The surface that this minibinder covers on its target, a Roadblock/LAMTOR2 domain-containing protein from unclassified Deltaproteobacteria, consists of a helix face, an exposed strand edge and the loop between them. All structures and changes in affinity described here are computed, not measured, and may be mistaken.

Target sequence: MALDDILKAFSEELTAFAATGVVHHVEGTSIASRSEAGVDADTGNAYLAEMLKQYRITQAGLGFDDEALSLVLESSAGTALASPLGDSEYLWTVLVGPAANVALTQAVMRKYYDRVLEALPV

Starting binder: SKRIYRLTIRGSFKARPDDEDVADKFRGLIRFAKKFLRWLAGDDDDDDDDDDDDDDVRIDIDFDDDDRTIRITITITDDDDD

This is the structural model for those sequences.
Amino acid sequence: MALDDILKAFSEELTAFAATGVVHHVEGTSIASRSEAGVDADTGNAYLAEMLKQYRITQAGLGFDDEALSLVLESSAGTALASPLGDSEYLWTVLVGPAANVALTQAVMRKYYDRVLEALPV
Amino acid sequence: SKRIYRLTIRGSFKARPDDEDVADKFRGLIRFAKKFLRWLAGDDDDDDDDDDDDDDVRIDIDFDDDDRTIRITITITDDDDD
């Protein structure tokens, strides 16, 4: 199943879905993405890529386990979630609006995680 | 009125970190999370009332020793929008 098809199926299980992407952490560009109309995913992805850079500096200093980490940024305007995809160079990002259920979003991410990971290029 | 931004980080730990170590080591991430969350709210002009040192940042740390997990909640309060 192609990565774009997986992201489509993933997004259809969410409430208040806004955007998702598989982003190369060095380049900050997505290899696959899906967004609602009017959502500036490129700007959001650039911020999330820089946050991943800062996170990796912090992770090394604290000895956190990559595989157990989730990042959730909540606000009154919406919530961003980010998860490393195994030991790959990619980050899976999700943006949802303020009406979203964050716990549901996380559960659906866990449901599709292995499929997304298997669909990565090499 | 105040706007509250919340960054939640969940992870596993080898040894229980001190609160002060966590705050110091996440300072760079907090700066970019603040910019991102302001952009998400449609307010990406953060230099007008920005006090550069993030004086309105609160860090709450919850350890779950049974699961060896940590939840770090960083609350950023912005009260410059009168």

The binder's first strand pairs with the target's edge, with backbone hydrogen bonds from binder R6, T8 and R10 to target E74, V72 and S70. Its helix lays nonpolar side chains against the target's helix and sheet, while binder F13, I70 and I72 gather around target F64 in the loop. Every substitution is in the binder, and each mutant is made from, and compared with, the working design, the best so far.

The mutant F13H with W39Q is expected to leave affinity about the same. Histidine keeps the contact with target F64 and adds a hydrogen bond to the backbone of target L62. Glutamine gives up the indole's contacts with target D40, T43 and G44 but hydrogen-bonds to Y47. New polar bonds may offset lost packing.

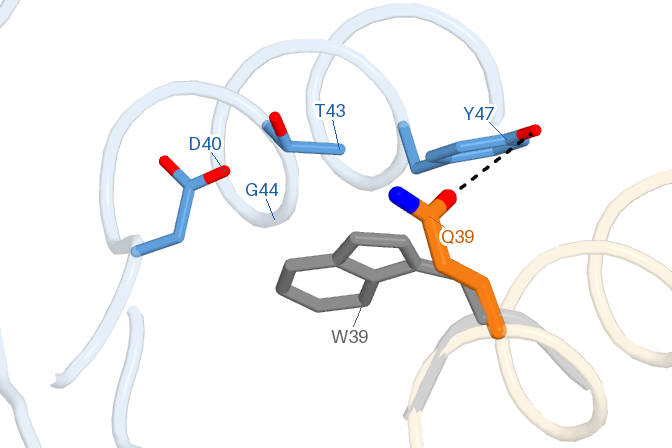
W39Q beside target D40, T43, G44 and Y47, with the old side chain gray, the new one orange and target residues blue. The close-ups each come from a single predicted structure, whose polar contacts are dashed; the text counts only contacts that most of the models share.

K25T, in the helix, brings no appreciable predicted change. Lysine lies against target G61 and L62, and its backbone bonds to target T58. Threonine rests on T58 and L62 instead, suggesting that the positive charge is dispensable.

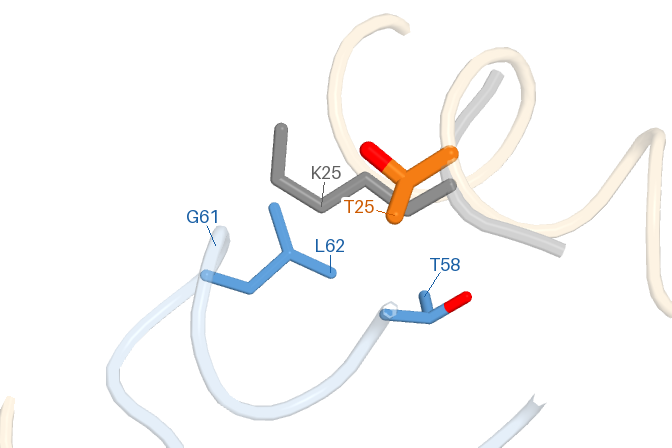
K25T with target T58, G61 and L62.

Combining L29G, A33G and F36E leaves predicted affinity level. The glycines only graze the target, and glutamate retains just target Y47 from the phenylalanine's broad, mostly nonpolar site. Binder L7 picks up target M51 and Y55, but the contacts do not fully explain this tolerance.

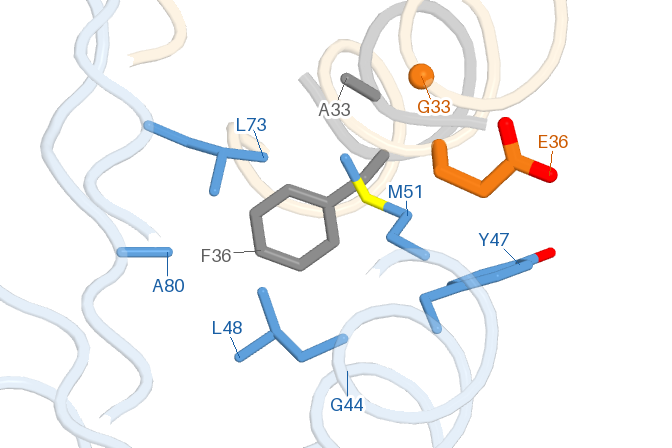
F36E and A33G with target Y47, L48, M51 and L73.

R10A, L29T and F36M together are predicted to be neutral. Alanine preserves the backbone pairing with target S70, and threonine exchanges leucine's packing for a hydrogen bond to the backbone of target Y55. Methionine, flexible and nonpolar, reaches most of the phenylalanine's partners.

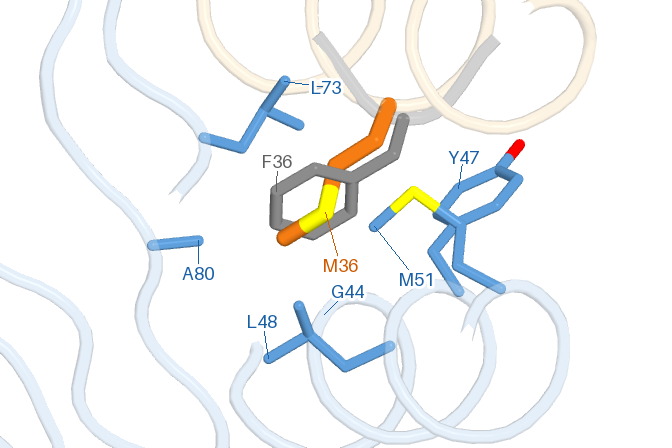
F36M with target Y47, L48, L73 and A80.

Y5N with G11T, both in the first strand, is expected to enhance affinity. Asparagine loosens the contact with target S75. Where glycine only brushed target L69, threonine meets target F64 and D66, hydrogen-bonding to D66 and the A68 backbone. Threonine also suits strands, making it the likelier cause, though the two substitutions are not separated. This mutant becomes the working design.

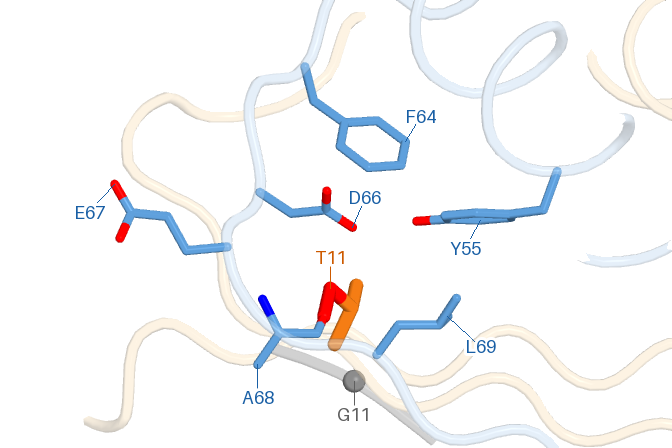
G11T with target F64, D66, A68 and L69.

I9V makes little difference to modelled affinity. Isoleucine here lies against target Y55, and valine, also branched but a carbon smaller, keeps that contact.

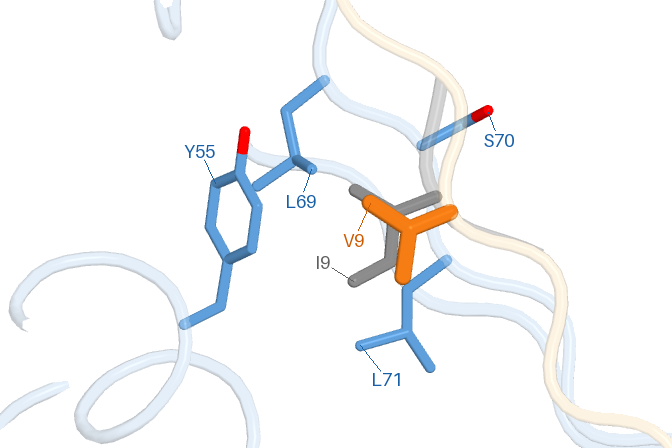
I9V with target Y55, L69 and L71.

T11M, S12Y and P17I give a predicted loss. Methionine lacks threonine's hydroxyl and touches target Y55, abandoning target F64, D66 and A68. Tyrosine gains target E67, but isoleucine drops the proline's contact with target F64. A looser hold on the target loop is a plausible cause.

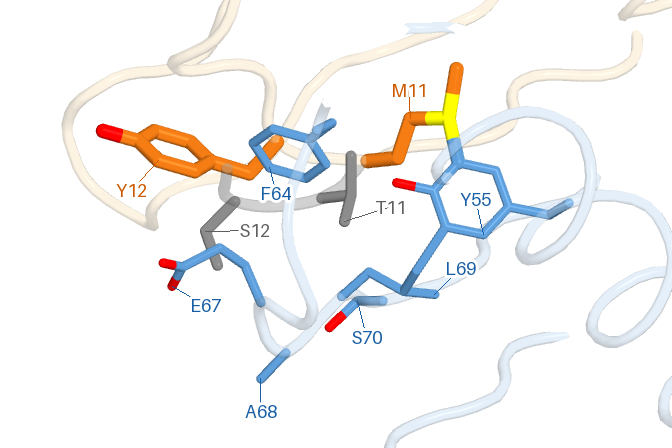
T11M and S12Y near target Y55, F64 and E67, with the old binder laid onto the new pose.

R10T alone is expected to enhance affinity greatly. Its own backbone bond to target S70 is unchanged, and the differences lie elsewhere. Binder R6 forms a salt bridge with target E74, binder S12 hydrogen-bonds to target D65, and binder K14 pairs its backbone with target G63, while binder K25 and L40 shed some contacts. A β-branched residue may steady the extended strand and help the pairing run on into the loop. R10T is carried forward.

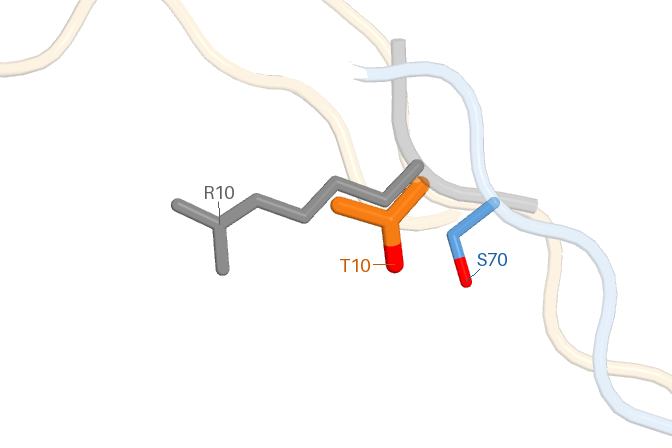
R10T opposite target S70.

For L7R, T11S and K25R, the prediction is a large loss. R7 leaves target L73, and S11 leaves target F64, D66 and L69, although R25 stays on target L62. The binder shifts and loses its pairing with target V72 and E74. A charge at the nonpolar site of L7 may be especially disruptive.

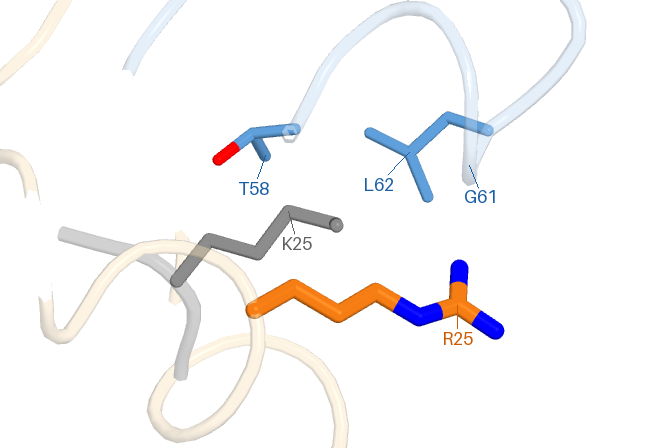
K25R near target T58, G61 and L62, with the old binder laid onto the new pose.

The mutant carrying R6K, I9G and F26Y is expected to reduce affinity sharply. Lysine loses both the salt bridge and the backbone bond to target E74, glycine cannot reach target Y55, and tyrosine keeps target T58 but not Y55, Q59 or F64. The binder moves and the strand pairing comes apart, perhaps partly because glycine makes a strand more flexible.

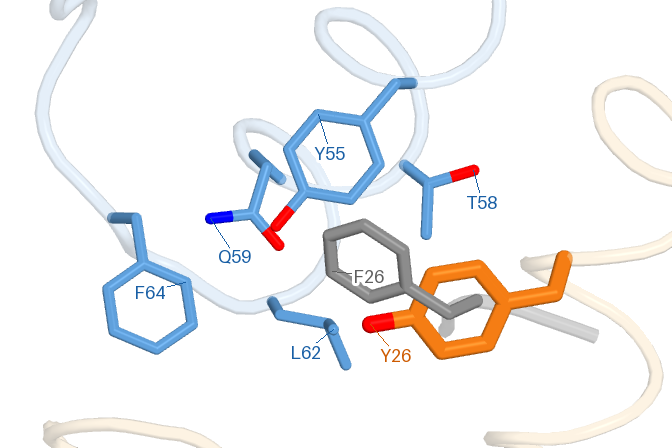
F26Y with target Y55, T58, Q59 and F64.

L29F produces a large predicted loss. The ring trades target Q54 for M51 while keeping Y55. Farther off, binder T11, S12 and K14 lose hydrogen bonds to target D66, E67 and G63, so accommodating this ring seems to come at the expense of the loop contacts.

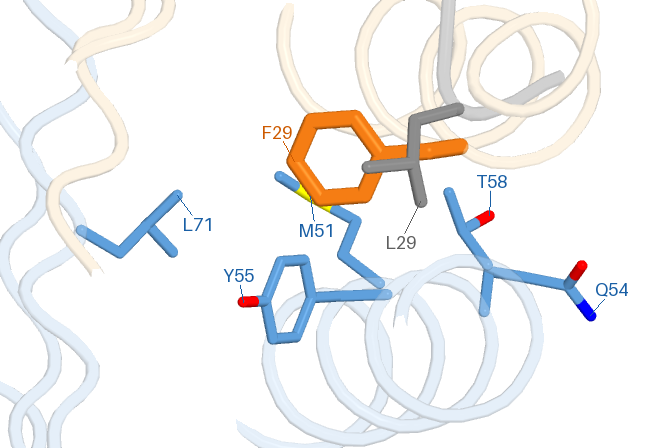
L29F with target M51, Q54 and Y55.

Pairing K25S with I70W is expected to reduce affinity. Serine still touches target L62, but tryptophan, in the third strand, loses isoleucine's contact with target F64. Binder T11 also leaves F64, and binder S12 loses its bonds to target D65. The indole may be too bulky for this cluster.

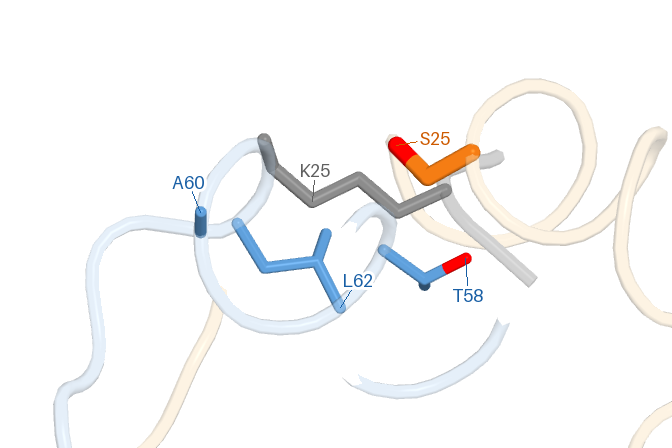
K25S with target T58, A60 and L62.

L29Y, L37F and A41D, all in the helix, yield a large predicted gain. Tyrosine spans target M51, Q54, Y55 and T58 and hydrogen-bonds to the M51 backbone. Its hydroxyl may anchor the ring in a way that phenylalanine cannot. F37 extends the contact with target L73 to E74 and S75, and D41 hydrogen-bonds to target S75. The credit cannot be divided, and all three enter the working design.

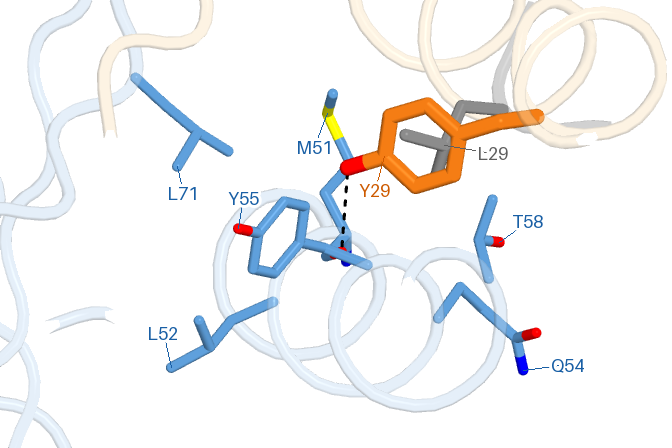
L29Y with target M51, Q54, Y55 and T58.

With Y29V, F32V and L40F, affinity is expected to fall. V29 keeps target Q54 and Y55 but loses M51, its hydrogen bond included, and T58. V32 moves onto target Y47, E50 and M51, and F40 reaches target A77, G78 and T79, apparently without compensating.

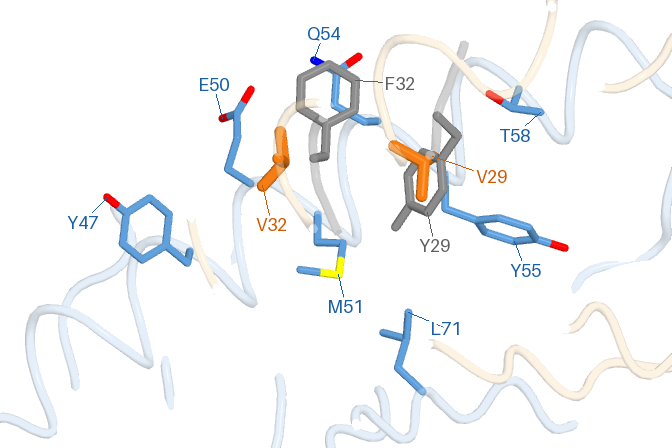
Y29V and F32V with target Y47, M51, Q54 and Y55.

F32V by itself leaves predicted affinity essentially unchanged. Valine holds target Q54 and adds M51, while binder K35 slips off target Y47. An aromatic ring seems unnecessary at position 32.

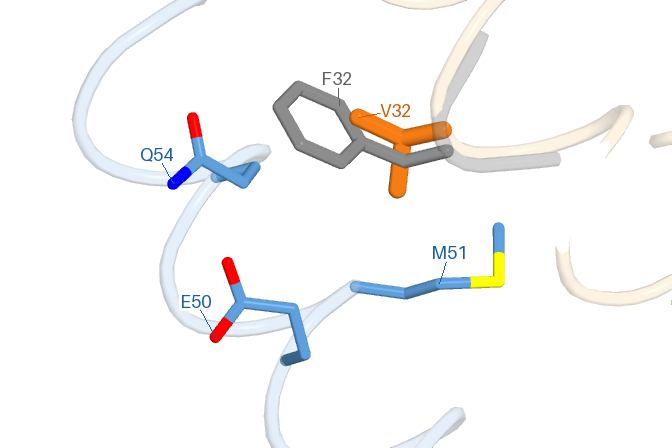
F32V with target E50, M51 and Q54.

F13Y, Y29V and L40F amount to a predicted loss. Y13 stays on target F64, and F40 again meets target A77, G78 and T79. V29 once more forfeits the tyrosine's reach and its bond to target M51.

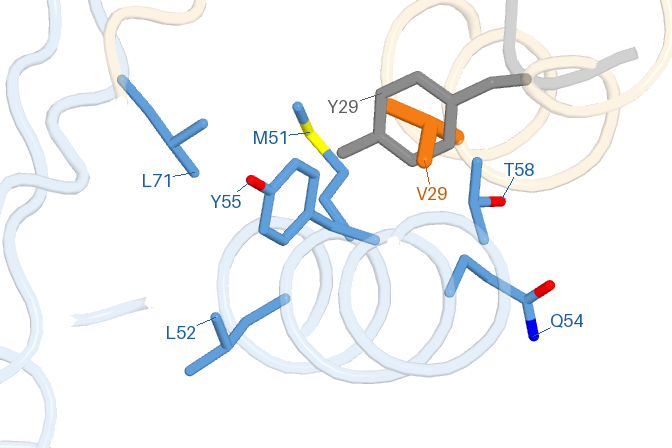
Y29V with target M51, Q54, Y55 and T58.

F13M with F37T is expected to reduce affinity substantially. Methionine still touches target F64. Threonine keeps target L73 but loses E74 and S75, and binder Y29 leaves target T58. A small, polar residue with little preference for helices may serve poorly at position 37, though the missing ring at 13 could also matter.

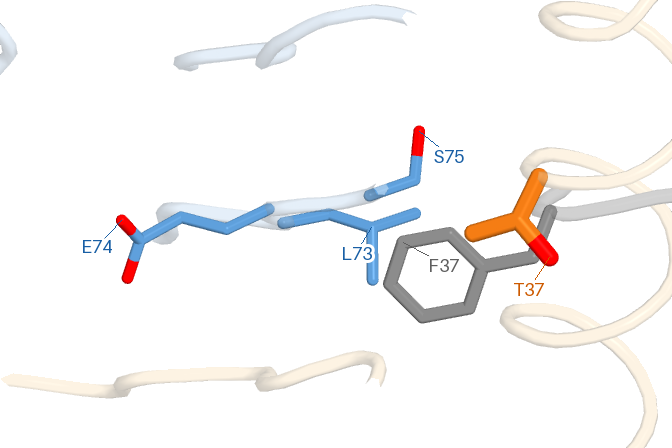
F37T with target L73, E74 and S75.

F13Y, F32V and L40F together show neither a predicted gain nor a loss. Y13 keeps target F64, V32 touches target M51 and Q54, and F40 rests on target G78 and T79. Since this combination is tolerated with Y29 present, Y29V is the probable cause of the losses in both mutants that carry it.

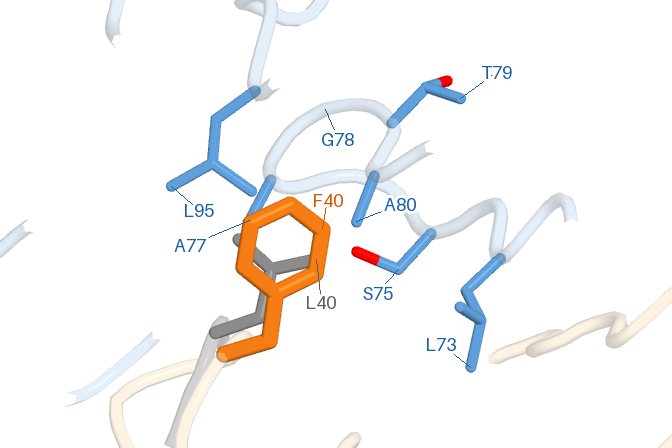
L40F with target A77, G78 and T79.

The best design overall carries Y5N, R10T, G11T, L29Y, L37F and A41D. Its interface is modelled with confidence, and its predicted affinity is far above that of the start.

Final binder: SKRINRLTITTSFKARPDDEDVADKFRGYIRFAKKFFRWLDGDDDDDDDDDDDDDDVRIDIDFDDDDRTIRITITITDDDDD

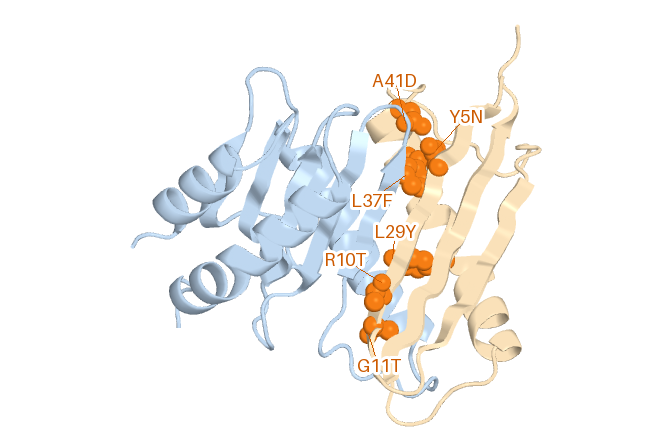
The final complex, with the target pale blue, the binder pale orange and side chains that differ from the start as orange spheres.

The predictions favor a binder whose first strand pairs with target E74, V72 and S70 and whose backbone bonds continue to target D65 and G63. Threonine at binder position 10 is the one gain traced to a single substitution. The better designs also have threonine at 11, arginine at 6 and aliphatic residues at 7 and 9, and they surround target F64 with binder T11, F13, P17, F26, I70 and I72. On the binder helix, they favor tyrosine at 29, bonded to the backbone of target M51, together with phenylalanine at 37 over target L73 and aspartate at 41 beside target S75.

Binder positions 25, 32, 36, 39 and 40 accept some variation. The changes to avoid, several seen only in combination, are charge at 7, glycine at 9, replacement of threonine at 11, phenylalanine or valine at 29, a small polar residue at 37 and bulk at 70. Added contact in one place is not expected to help when it costs the strand pairing or the hold on the target loop.